# Designing an antibody Fv against a YprB ribonuclease H-like protein

Our target was the YprB ribonuclease H-like domain-containing protein from the Parcubacteria group.

Target sequence: MPNGMRKIVFDIETKNFLSEVEKIDLALVAIHDSLTDSYSSYLEEDLAKLWPILERADMLIGFNSDHFDIPILNKYYPGDLTKIKSLDILKEIKDSYGRRMRLRRAT

Starting Fv, with VH and VL each numbered sequentially: VH: QVQLQESGPGLVKPSETLSLTCTVSGYSSISEYKWNWIRQPFGKGLEWMGYINSYGITNFNPSLKNRVTISRDTSKNQFSLKLSSVTAADTAVYYCARLAPPGYFDYWGQGTTVTVSS VL: DIQMTQSPSSLSASVGDRVTITCRASQDIYIYLNWYQQKPGKAPKLLIYYADELESGVPSRFSGSGSGTDYTFTISSLQPEDIATYFCQQRLNAHLTFGGGTKLEIK

Modelled complex:
Amino acid sequence: MPNGMRKIVFDIETKNFLSEVEKIDLALVAIHDSLTDSYSSYLEEDLAKLWPILERADMLIGFNSDHFDIPILNKYYPGDLTKIKSLDILKEIKDSYGRRMRLRRAT
Amino acid sequence: QVQLQESGPGLVKPSETLSLTCTVSGYSSISEYKWNWIRQPFGKGLEWMGYINSYGITNFNPSLKNRVTISRDTSKNQFSLKLSSVTAADTAVYYCARLAPPGYFDYWGQGTTVTVSS
Amino acid sequence: DIQMTQSPSSLSASVGDRVTITCRASQDIYIYLNWYQQKPGKAPKLLIYYADELESGVPSRFSGSGSGTDYTFTISSLQPEDIATYFCQQRLNAHLTFGGGTKLEIK
């Protein structure tokens, strides 16, 4: 078995589109698990099967996930998902763009 | 070394609103974790009432219907409970508690008794 | 909404006795169960999580077992300091619920 980091790429689908995250209802969670190189999805009634996978992950990876997916999914999780290491690709893009703009001005 | 302390009136009249505040001190911020209210009628079991999380999002016990509101003041490191339309059945010890990431309560206040009486 | 039925509601035993307390969940909770000890006038203290894992510093005379809907908490040899009320708590979903408690007394 490789000793690599277990990464879970995830995305959620919601039943509604509201500005208030607390009112958004989860429809499903789709994941890619780097340990098994497999894709799976979990309806709300199946979330108990998802929790061990997330709890054993070294990193959760998503797009705008720190502001959207994680806060919504954390409503369903009986622990605290914000304590699992998270890489938000949108946040990383914004931080990289900001650093490049600052570097350009300095030169 | 996290410390939680409940505060508020110990006596509330029927039909009025019970209001409590939990002050968090030590090495924990209410901008992290889920912060809970749990109550215990004398000599009885524990009832989870609800939480406010690091995003300011709340989640409530359905059995309390729409009577519960939980809020926070991050500048004071405090979170608060309001329970509306109280009756004698709401007489209990009220605890504030922090939810540990695995899903158990690791730090509790010492509890405050609230009596609902005319 | 997950109901936790705990039995017995009270129990009297002698020092050195084996004590057994049970919790039944209204549905499969997949070992997502915690056990707490509450001494008189004090807040509860976690003893066991994930049905059978002892929290750090908890004496080895405490144990847990079970799966599905049926869970058991055991004190192998009762000590005088074990006078307390014991509670189970499910963490399958975010609407955390407790068992009704078992008041344990020494004969």

Every structure here was predicted, and every binding outcome was inferred from those structures, with nothing measured.

## The CDRs around target residues 74 to 79

Let's begin with a design that paired VH Y51W with VL L92V. VH Y51 only grazed target N74 and K75, while VL L92 rested against target A48 and hydrogen-bonded through its backbone to target W51. Predicted binding was essentially unchanged, so the starting Fv remained our baseline, the best design so far. The tryptophan settled against target K75 to no evident benefit, and the valine kept the leucine's contacts, as one might expect where the backbone does part of the work.

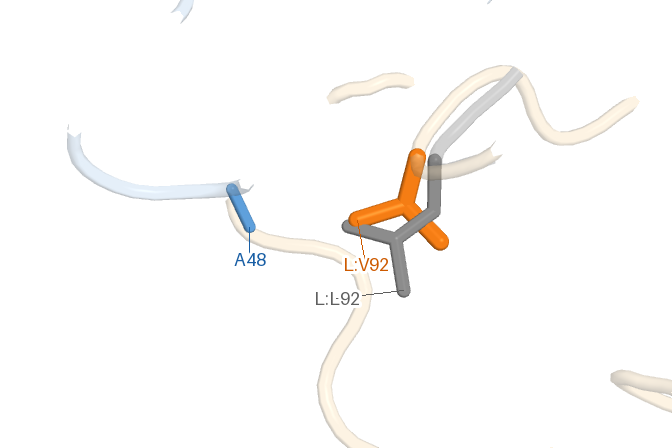
VL L92V beside target A48, with the old side chain in gray, the new one in orange and the target in blue. Each close-up shows one of several predicted models, with close polar atoms joined by dashes; the discussion ignores those that don't recur across predictions.

Next came VL Y32W and VL A94L, at residues that lay against target P52 and Y76, respectively. The pair was predicted to be severely damaging. The complex could no longer be modelled with confidence, so there were no new contacts to read. Both changes added bulk, making crowding plausible, but neither could be singled out.

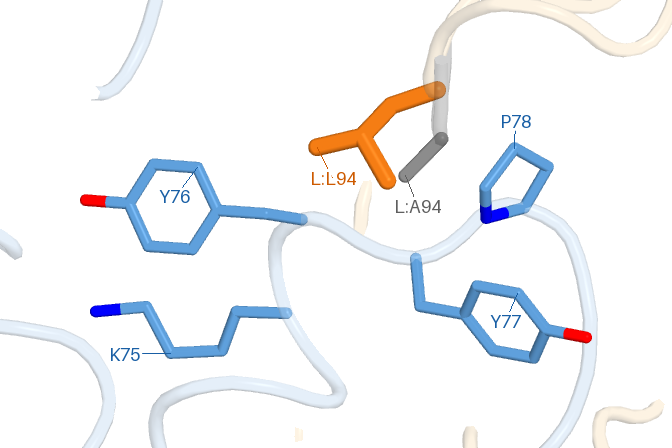
VL A94L with target K75, Y76, Y77 and P78.

What about VH L99W on its own? This CDR-H3 leucine sat against G79 in a target loop. Predicted binding was far weaker, and the Fv found no reliable placement. Glycine lets a partner come right up to the backbone, and there was probably no room for an indole ring at such close range.

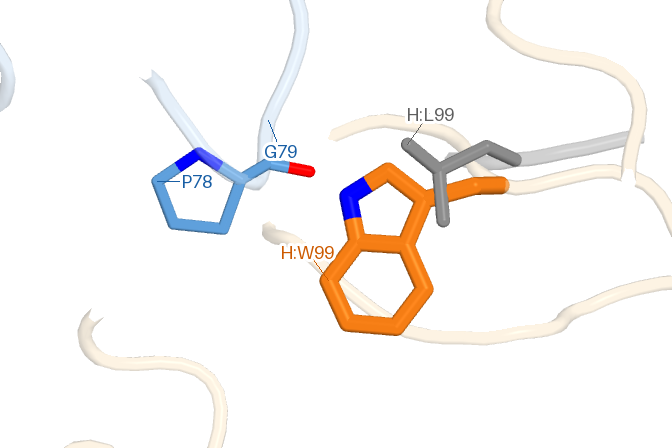
VH L99W with target P78 and G79.

## CDR-H3 and the surface around target Y77 and I84

Now consider VH L99V together with VH P101F. The leucine, again, met target G79, while the proline touched target K83 and shared a backbone hydrogen bond with target D80. The predicted effect was positive, and both changes entered the baseline. The valine only skimmed target P78. The phenylalanine kept the proline's contacts, reached target E55, Y77 and I84, and hydrogen-bonded to Y77 through its backbone. A ring covering that partly nonpolar patch was the likely benefit, although the two changes were not separated here.

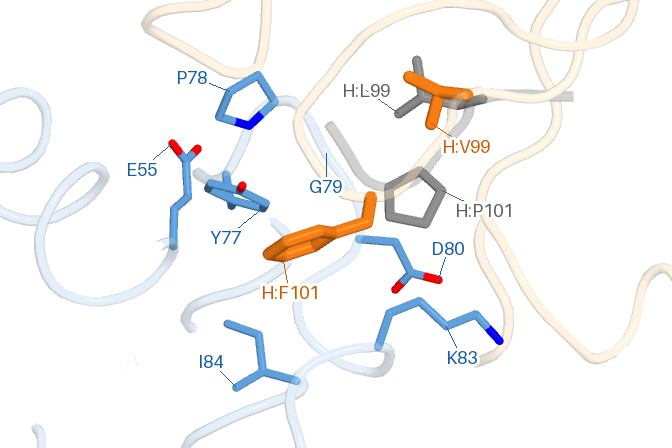
VH P101F and VH L99V among target E55, Y77, P78, G79, D80, K83 and I84.

The following design combined VH A100K and F101Y with VL Y30S and Y32I. VH A100 lay just within reach of target G79 and D80, and VH F101 covered the patch we just saw. VL Y30 and Y32 leaned on target A48 and P52, respectively. This combination had a strongly negative predicted effect. No trustworthy model of the complex emerged, and any of the four changes might have been responsible.

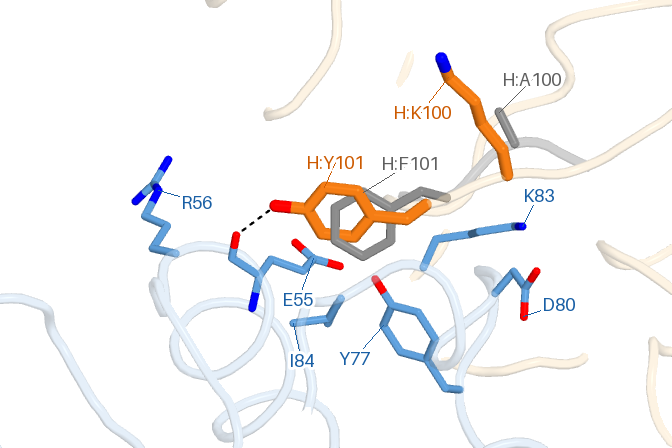
VH F101Y and VH A100K with target E55, R56, Y77, D80, K83 and I84.

Then we had VH S54Y with VH F101R. The serine brushed target T82, and the phenylalanine spanned target E55, Y77, K83 and I84. Against the baseline, predicted binding was much weaker. The new tyrosine met target T82, which VH Y55 gave up as it gained contacts elsewhere, and VL A94 lost a backbone hydrogen bond with target Y76. The arginine kept its position's backbone bonds and bonded to the backbone of target E55, but no longer lay against E55 or Y77. A positive charge beside target K83 and I84 may have been a poor substitute for the ring, though the tyrosine could also have contributed.

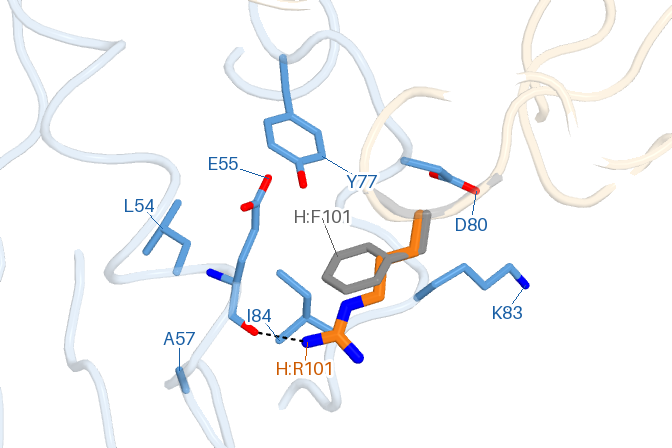
VH F101R with target L54, E55, Y77, D80, K83 and I84.

Another design returned that same phenylalanine to proline, VH F101P, and added VL L92I at the contact with target A48 and W51. It was predicted to be damaging. The isoleucine preserved the leucine's contacts. The proline held the backbone bonds to target Y77 and D80 and still touched K83, but the ring's contacts with E55, Y77 and I84 were gone. Since VH V99 was still present, this pointed toward the phenylalanine as the source of the earlier gain.

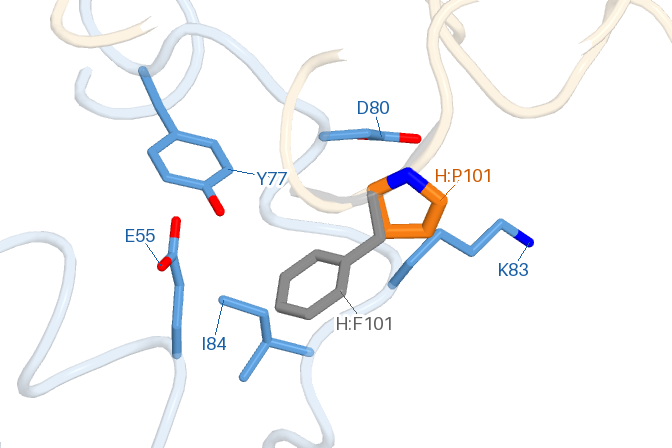
VH F101P with target E55, Y77, D80, K83 and I84.

## The target helix from A48 to R56 and the neighboring loop

Over on CDR-L1, VL Y32L replaced the tyrosine that rested on target P52. Predicted binding was stronger, and this design became the baseline. The leucine turned to target A48, while VL Y50 gained contact with target R56 and VH K34 with target N74. Perhaps a smaller nonpolar side chain let the surrounding loops seat more closely.

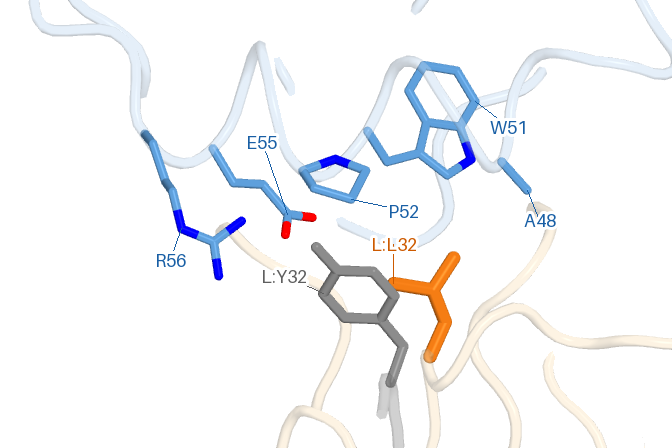
VL Y32L with target A48, W51, P52, E55 and R56.

Back in CDR-H3, VH A100T altered an alanine at the fringe of target G79 and D80. The predicted effect was neutral, and the baseline stood. The threonine was just as peripheral, which probably explained the indifference, although contacts dropped away between VH K34 and target N74 and between VH P102 and target E55.

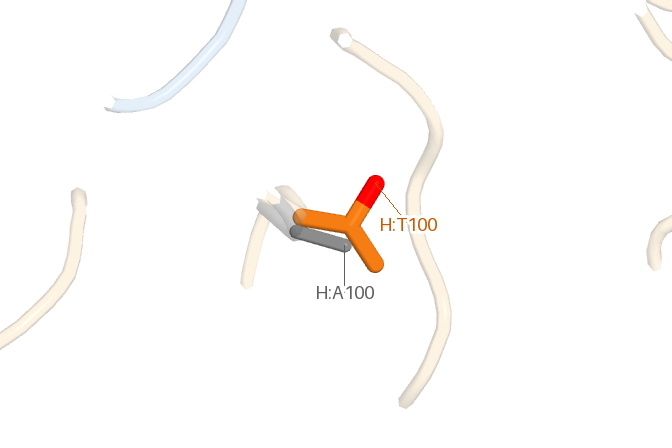
VH A100T, with no target residue near enough to be drawn.

Now take VH Y55F with VL Y50Q, R91Y and A94V. VH Y55 lay against target P71 and T82. VL Y50 touched target P52 and R56 and hydrogen-bonded to E55, and VL R91 formed a salt bridge with that same glutamate while touching target P78. VL A94 met target Y76, with a hydrogen bond between their backbones.

Here the predicted effect was negative. The phenylalanine added contact with target N74, and both the glutamine and the new tyrosine hydrogen-bonded to target E55. But the salt bridge was gone, the glutamine missed target P52 and R56, and the valine reached target P78 while losing the backbone bond. Those losses plausibly outweighed the gains, though their individual shares were unclear.

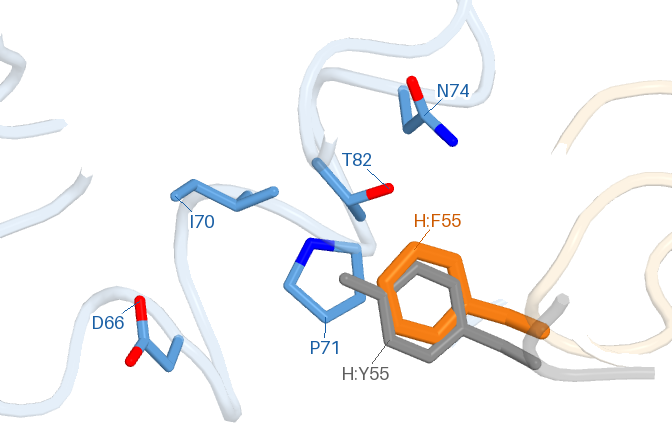
VH Y55F with target D66, I70, P71, N74 and T82.

VL L32I and VL R91G then changed the leucine beside target A48 and the arginine that engaged target E55 and P78. Predicted binding was far weaker, with no dependable arrangement of the complex. Glycine could not supply the salt bridge and may have loosened CDR-L3. Still, isoleucine branches closer to the backbone than leucine, and both designs carrying it at VL 32 fared badly, so it remained a suspect too.

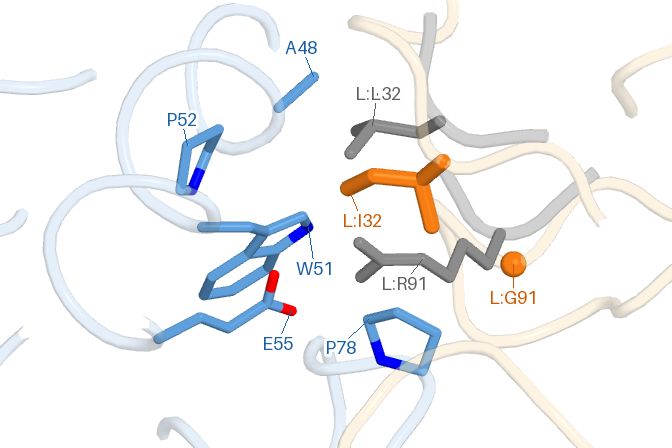
VL L32I and VL R91G laid onto the earlier design's pose, with target A48, W51, P52, E55 and P78.

## Around the target stretch from Y76 to K83

VH A100T appeared again, now with VL L96I. The alanine had only glancing contact with target G79 and D80, and the leucine sat against target P78. The pair was predicted to be tolerated, without a gain, so the baseline stayed. Both new residues reproduced the old contacts, suggesting that either aliphatic side chain could serve against the proline ring.

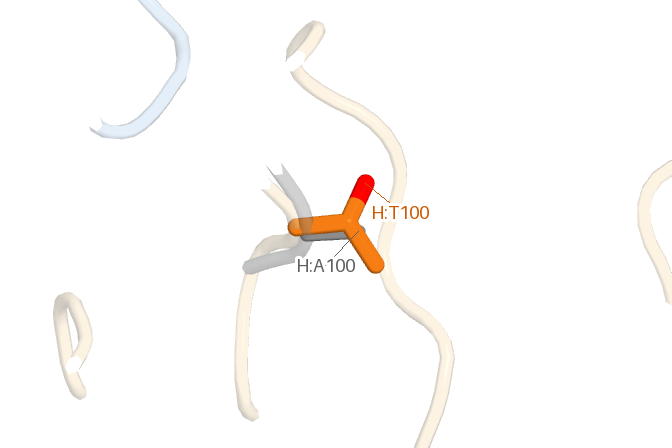
VH A100T, shown without target residues because none lay close enough.

And what about VH E32S, at a CDR-H1 glutamate that formed a salt bridge with target K83? Predicted binding stayed about the same, as did the baseline. The serine scarcely reached the lysine, so that bridge seemed dispensable. Ion pairs often contribute little when water competes for both charges, which may have been the case here.

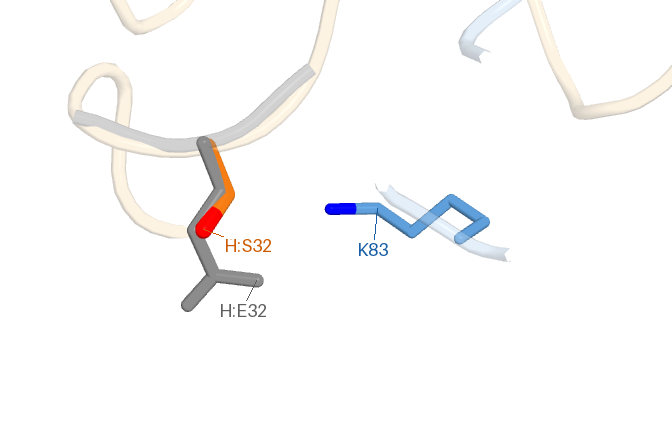
VH E32S beside target K83.

The next design joined VH E32S and VL L96I to VH N53D and VL L92K. The first two altered the contacts with target K83 and P78. VH N53 lay at the edge of target N74, and VL L92 met target A48 and W51. Together they were predicted to be advantageous, and all four were carried forward. Apart from the lost salt bridge, the contacts looked the same and did not explain the gain. Because VH E32S and VL L96I had appeared in neutral designs, one or both new charges may have helped, or the combination itself.

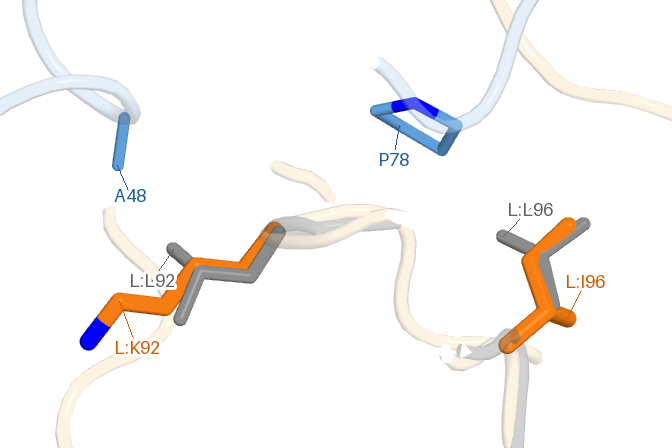
VL L92K and VL L96I with target A48 and P78.

From that baseline, VH P102N replaced a CDR-H3 proline lying against target E55. There was little predicted effect either way, and the proline was retained. The asparagine still met E55. VH F101 lost its side-chain contact with target Y77 and I84, while VH K34 gained a hydrogen bond to target D80, so the shifts may have offset each other.

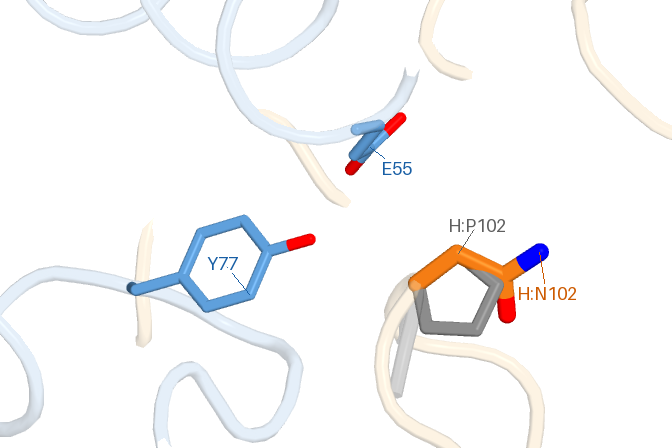
VH P102N with target E55 and Y77.

In CDR-L3, VL A94F changed the alanine that touched target Y76 and bonded to its backbone. The change was predicted to be tolerated but brought no advantage, and it was not adopted. The phenylalanine kept both interactions. Elsewhere, VH Y51 gained a hydrogen bond to the backbone of target K75, and VL E53 lost its salt bridge with target R56. There was evidently room at VL 94, which made VL Y32W the likelier problem in its earlier pairing with VL A94L.

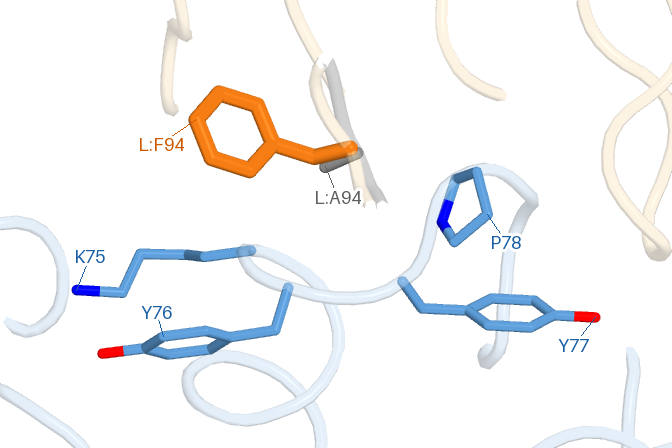
VL A94F with target K75, Y76, Y77 and P78.

## The interface as a whole

The best design carried VH E32S, N53D, L99V and P101F, with VL Y32L, L92K and L96I. Its predicted binding was far stronger than that of the starting Fv, and its interface was modelled with confidence.

Its sequence: VH: QVQLQESGPGLVKPSETLSLTCTVSGYSSISSYKWNWIRQPFGKGLEWMGYIDSYGITNFNPSLKNRVTISRDTSKNQFSLKLSSVTAADTAVYYCARVAFPGYFDYWGQGTTVTVSS VL: DIQMTQSPSSLSASVGDRVTITCRASQDIYILLNWYQQKPGKAPKLLIYYADELESGVPSRFSGSGSGTDYTFTISSLQPEDIATYFCQQRKNAHITFGGGTKLEIK

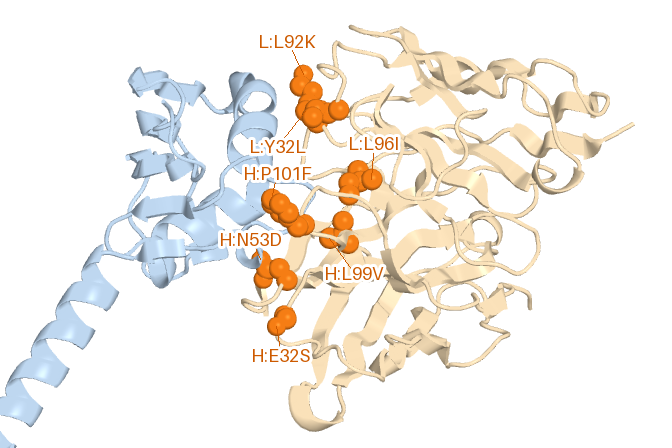
The whole final complex, with the target in pale blue, the binder in pale orange and the side chains that differ from the start as orange spheres.

So what did this target want? The predictions favored phenylalanine at VH 101, with its ring against target E55, Y77, K83 and I84 and its backbone bonded to the target loop. They favored a modest aliphatic residue at VH 99, and leucine over tyrosine at VL 32, the one improvement traced to a single change. They also supported keeping VL R91 and Y50 to offer target E55 a positive charge and a hydrogen bond, though these were only changed in combinations.

Around that core, VH K34 hydrogen-bonded to the target backbone at N74, Y77 and G79, VL E53 paired with target R56, and VH Y33, Y55 and I57 and VL Y30 supplied aromatic or aliphatic surface. None of these was tested alone. VH D53 and VL K92 were favored as part of a group, while VH 32, 100 and 102 and VL 94 and 96 each accepted a substitution.

The clearest thing to avoid, by these predictions, was tryptophan at VH 99. With less certainty, because other changes came along, they also argued against arginine or proline at VH 101, tryptophan or isoleucine at VL 32, and giving up the salt bridge from VL R91 to target E55.